Designing a small helical binder for Csm2

A protein surface rich in lysine and arginine poses an awkward chemical problem. Its charges are comfortable in water, so a binder has to repay whatever solvation it takes away, while also fitting the nonpolar side chains that lie among them. Here that surface is a mostly helical site on Csm2, a bacterial CRISPR system Cms protein.

The target sequence is: MVNYFYDDEDKQKIKVTLLEGKAKTWAKSFLDKTNTGKEKPLSSTQLRKFHFEVKNLEEGLKNKLKPDVEFARVRPLLKMIKSKAAYSCRTPGKDRKIPESFKKYIDEMIDNVHDYSDFKAFALCFEAVVGYFYGEGGK

The starting binder, 70 residues long, is: DEAVDAFFAGEDSGDPSEDEALFARALFNLIGSDDTADSIGFLEDLIRDPELSPAQRRIARRLLRRLRRQ

The two are predicted to dock like this:
């Protein structure tokens, strides 16, 4: 699929499933209680940390004259977010700071962000996931 | 932002570029609630990344030294 986040080539129509069903499925996977004893569910502290950084980067681009040009400055920081997720997931078992499902989410989303339009879509999808995380009882 | 400003205030190299400030802000945000040992380990791994610019590596090293003194 050419556009991970969008139904159209002009990137006007975000895939609704990423904001609804898939967002809920991701959020549930971060809280997967069937892995009890193998790793801890995602804490709200860790979720807020990653979400806050994505929101800060988005806000920094929102009011720029040429956001596509400014996005090039943000791209390395997206790679750093992936690195932090990988590091937070390095320890096996109960000492792991974030579950593997959340690392997979961060990796999949950021790997598919290629321009400012994709980044905007990612930020919206992440916000939807955050909403479902708390709706599913995340703490 | 206050933490980023305070971090650079002790630096002799002058005011940070916009890119340096953005990078430092991202680091502070991503390690902000971690215990010190996790932050140190993350920064040690980050500093070894060959794709880091010299300025980014310098910022990460400075933050690492600051954390090691705590």

All structures here are predictions, and every effect comes from comparing computed scores of the interface, with nothing measured. Each step makes one or more replacements in the template, the best binder so far.

We begin with L27→K in binder helix 2, where the leucine rests against the target's M80. The variant scores far below the template, and the model can no longer place the binder with confidence. A likely reason is that lysine brings a charge into a nonpolar contact, on a surface that is already positive.

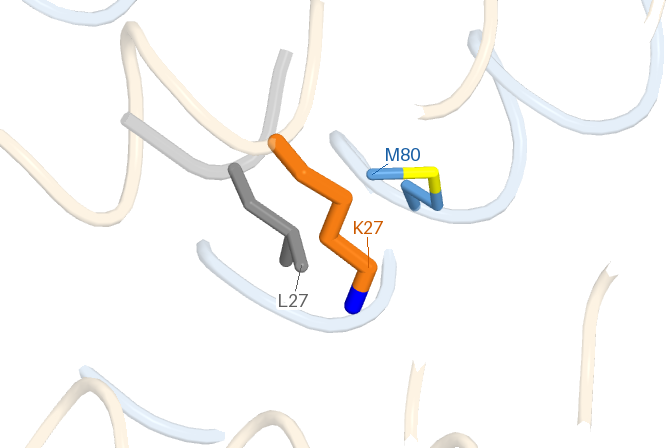
L27→K beside target M80, with the old side chain in gray, the new one in orange and the target's residues in blue. Only one of the repeated predictions is pictured each time, with dashes for its possible hydrogen bonds; the description keeps to bonds found in a majority of the models.

In the same helix, I31→T replaces an isoleucine that only grazes target K84. Computed binding goes up, and T31 enters the template. The threonine has no lasting contact with the target, and binder D45 and E51 lose theirs with target Y87 and K79, so the contacts do not explain the gain.

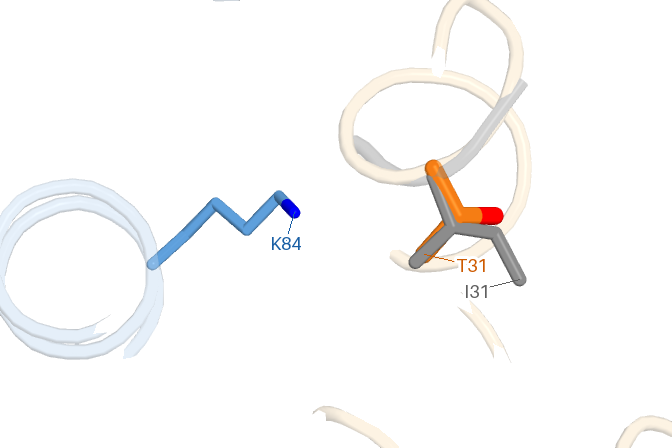
I31→T, shown with target K84.

G32→A adds a methyl group to a loop glycine that has no regular partner on the target. The score is essentially unchanged, and the glycine stays. The backbone of A32 hydrogen-bonds to target K49 and binder E51 regains its salt bridge with target K79, but binder E18 loses one with target K64. These changes may cancel.

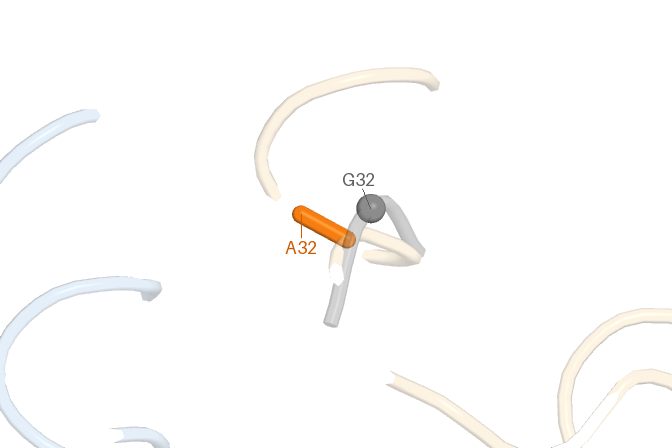
G32→A, with no target residue close enough to draw.

In helix 3, D38→S replaces an aspartate that forms salt bridges with target R90 and K97. This is expected to reduce affinity, so D38 remains. Serine manages only a hydrogen bond to K97. A neutral hydroxyl is probably a poor substitute for a carboxylate between two positive side chains, even though contacts are gained elsewhere.

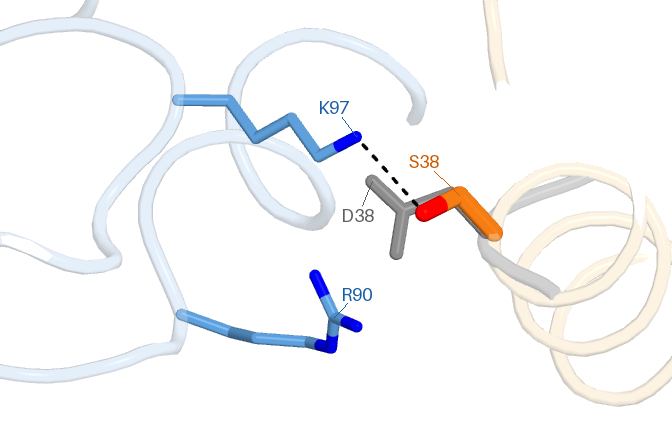
D38→S, shown with target R90 and K97.

N29→S shortens a helix 2 residue that lies against target F52 and E53 and hydrogen-bonds to E53 and N56. The result is far inferior by the score and is discarded. Serine still touches F52 but makes neither hydrogen bond, which suggests that the reach and polar groups of the asparagine amide matter here.

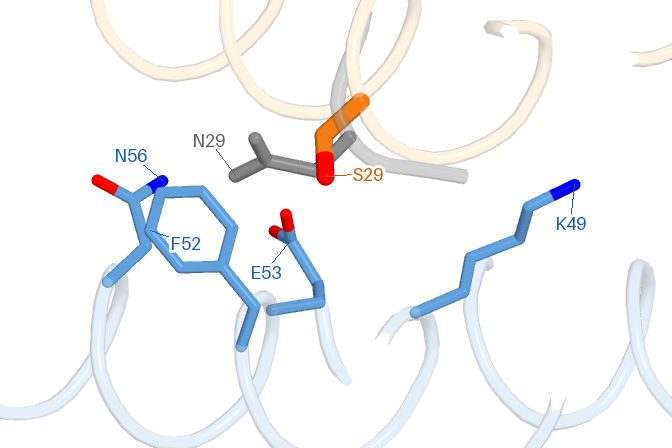
N29→S, shown with target K49, F52, E53 and N56.

The next step combines F23→V, A26→N and F42→N. In the template, F23 leans on target M80, A26 brushes target E53, L77 and M80, and F42 in helix 3 lies against target K84 and Y87. Computed binding goes down, and none is kept. The binder shifts its pose, with V23 losing steady contact and N26 meeting target L57 and L77. N42 touches target M80, S83, K84 and Y87 and hydrogen-bonds to S83. Losing two aromatic rings may be costly, but no single replacement can be blamed.

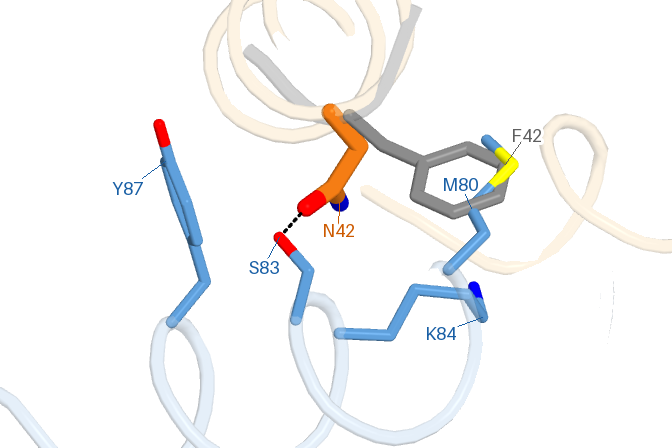
F42→N with target M80, S83, K84 and Y87, the old binder laid onto the new pose.

A26→S, L52→F and Q56→D also arrive together. A26 has the light contacts just described, while L52 in a loop and Q56 in helix 4 have no consistent ones. The variant scores above the template and takes its place. S26 hydrogen-bonds to target E53 and sits against M80, the binder's new F52 lies on target K79, M80 and S83, and D56 just reaches target P76. Both the hydroxyl and the ring are plausible contributors, though their effects cannot be separated.

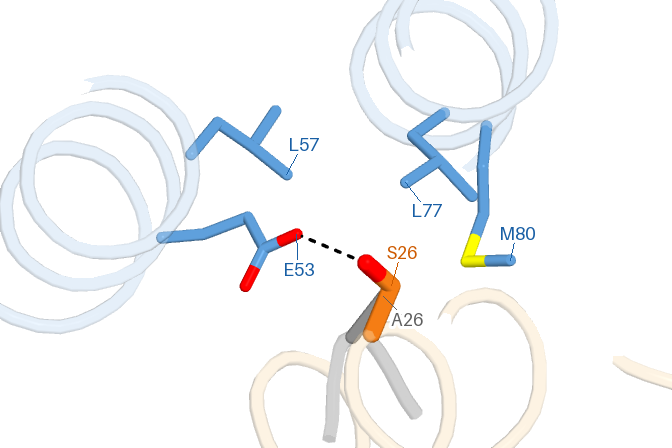
A26→S, shown with target E53, L57, L77 and M80.

L30→M alters a helix 2 leucine nestled among target E53, M80, I81 and K84. Computed binding holds about level, and leucine is retained. Methionine gives up I81 but reaches target K49 and F50 and adds a backbone hydrogen bond to K84. A flexible nonpolar chain of similar size seems to fill this space equally well.

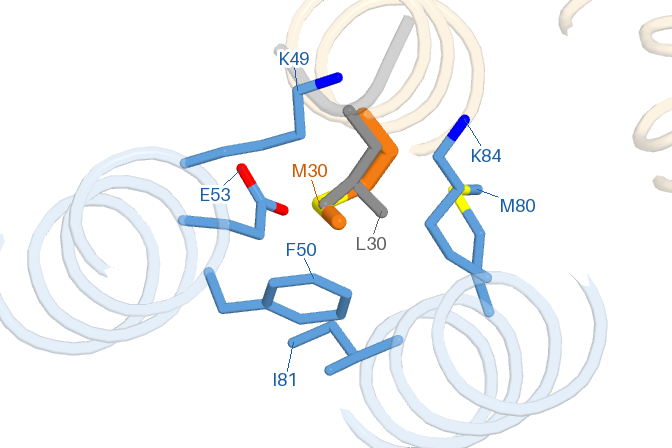
L30→M, shown with target K49, F50, E53, M80, I81 and K84.

E18→R reverses a charge in helix 2. The glutamate forms salt bridges with target K64 and R73, but also sits near the negative E70. The variant scores about the same, leaving the template as it is. Arginine pairs with E70 and hydrogen-bonds to the backbone of target G60, while facing a like charge in R73. This mixed patch apparently offers either sign both attraction and repulsion.

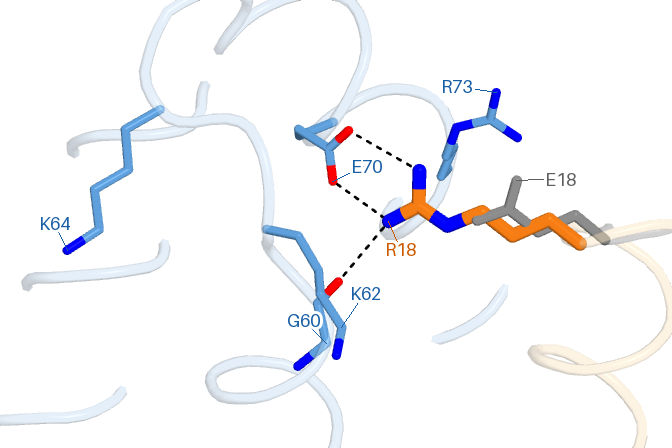
E18→R, shown with target G60, K62, K64, E70 and R73.

G41→Y puts a large ring in helix 3, where glycine makes only glancing contact with target Y87. Computed binding drops sharply, and the replacement is rejected. The tyrosine does lie against target Y87 and R90, but binder E18 loses its hold on target R73, and binder S26 its contact with target M80. The added bulk may disturb how helix 2 is seated.

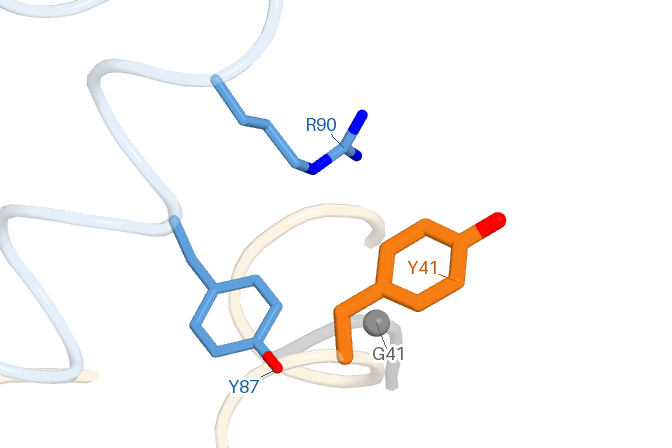
G41→Y, shown with target Y87 and R90.

With R25→H, the residue in question is a helix 2 arginine hydrogen-bonded to target N56. The score hardly moves, and R25 stays. Histidine only skims N56, so that hydrogen bond probably contributes little.

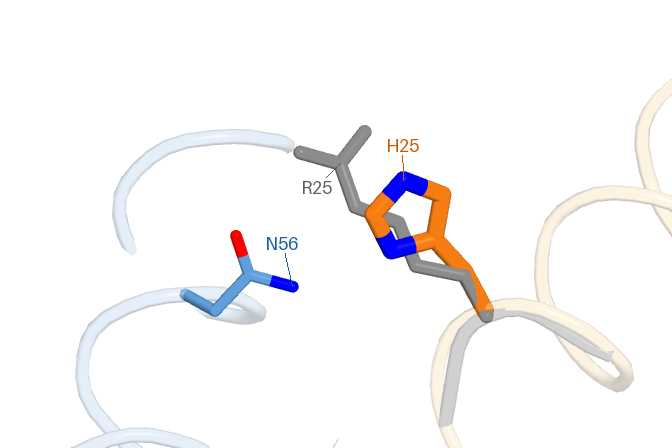
R25→H, shown with target N56.

L30→A returns to the leucine among target E53, M80, I81 and K84. This variant scores far below the template and is dropped. Alanine has only a backbone hydrogen bond to K84, and binder N29 slips off target F52. Since methionine is tolerated, the position appears to need nonpolar bulk more than one exact shape.

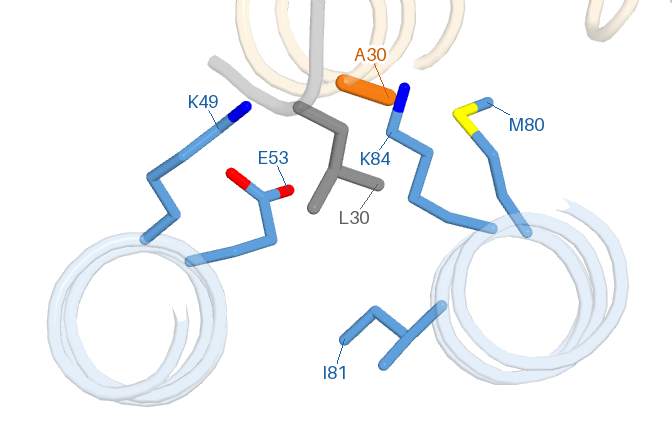
L30→A, shown with target K49, E53, M80, I81 and K84.

L27→V revisits the leucine resting on target M80. It is expected to reduce affinity, and the template keeps L27. Valine scarcely reaches M80, and binder S26 loses contact with it too. Taken with the lysine result, this suggests that the side chain needs both length and nonpolar character.

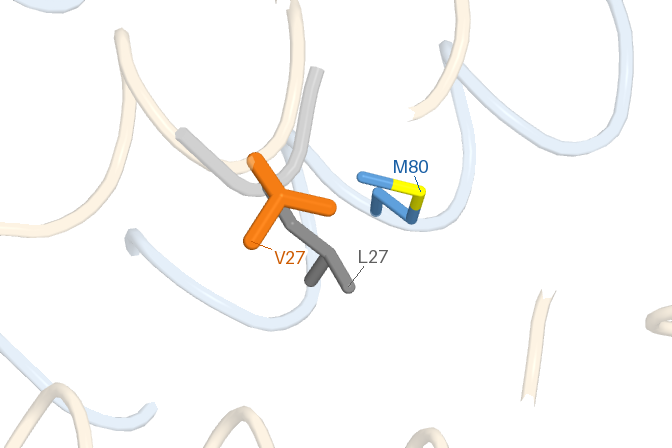
L27→V, shown with target M80.

S33→G removes a loop side chain from a residue that hydrogen-bonds to target K49. The variant is superior by the score and becomes the template. G33 itself has no stable contact, but the backbones of binder L30 and G32 now hydrogen-bond to K49. Glycine's freedom may let the loop turn its backbone toward the lysine.

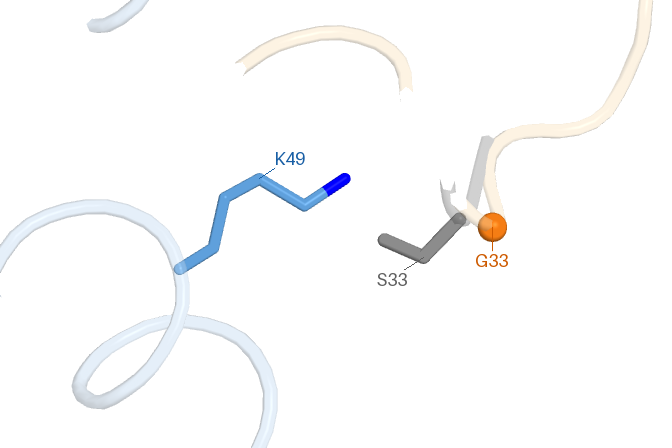
S33→G, shown with target K49.

E2→P in helix 1 comes with L63→Y and L64→A in helix 4. None of the three original residues is in steady contact with the target. The set is expected to enhance affinity and is carried forward. The new residues also stay clear of the target, and the backbone bond from binder L30 to target K49 disappears. The interface offers no explanation, although an effect on the binder's own fold is possible.

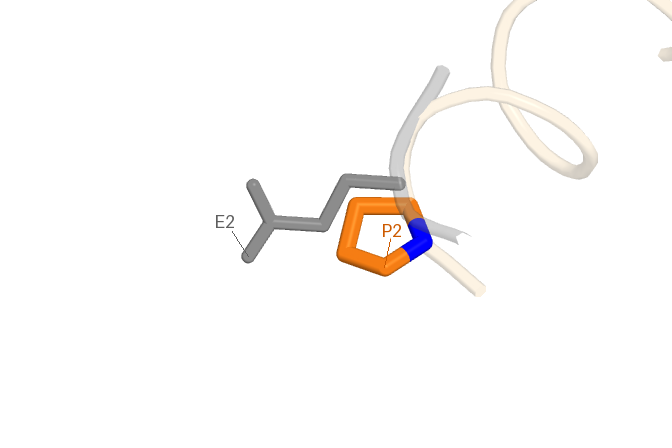
E2→P, with no target residue close enough to draw.

D34→H replaces a loop aspartate that forms salt bridges with target K49 and K84. Computed binding goes down, so D34 is kept. Histidine finds no steady partner, and although binder D38 picks up a salt bridge with K84, that apparently does not make up for losing a negative charge between the two lysines.

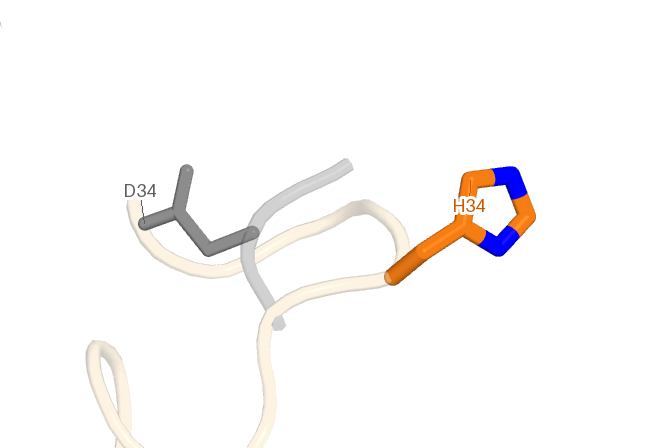
D34→H, with the old binder laid onto the new pose and no target residue close enough to draw.

The best design carries E2→P, A26→S, I31→T, S33→G, L52→F, Q56→D, L63→Y and L64→A. It scores far above the starting binder, and its interface is predicted with confidence.

Its sequence is: DPAVDAFFAGEDSGDPSEDEALFARSLFNLTGGDDTADSIGFLEDLIRDPEFSPADRRIARRYARRLRRQ

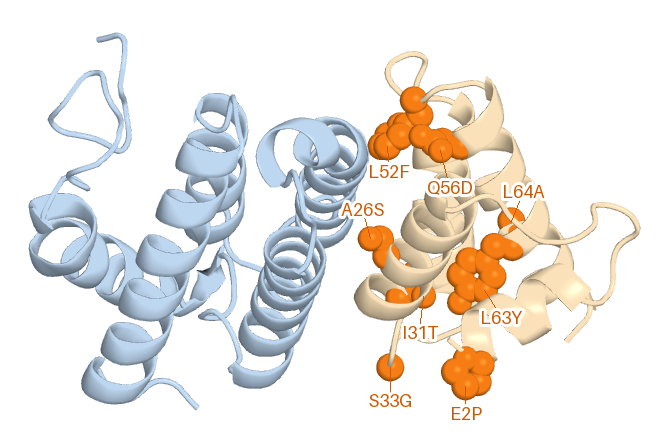
The final complex, with the target in pale blue, the binder in pale orange and side chains that differ from the start as orange spheres.

The predictions favor a nonpolar center built around the target's M80. Binder position 27 does best with leucine, and position 30 with leucine or methionine. Binder F23 and F52 also cover M80, and F42 lies against target S83, K84 and Y87, though none of these rings is tested alone. Beside this center, the models favor the amide of binder N29 at target E53, where binder S26 adds a hydrogen bond that is likewise untested in isolation.

Around the edge, they favor acidic side chains at binder 34, facing target K49 and K84, and at binder 38, facing target R90. Glycine at binder 33 suits a loop whose backbone meets target K49, while binder positions 18 and 25 tolerate the alternatives tried. The predictions argue against a positive charge at binder 27, shorter side chains at 27, 29 or 30, removing the charge at 34 or 38, and a bulky ring at 41.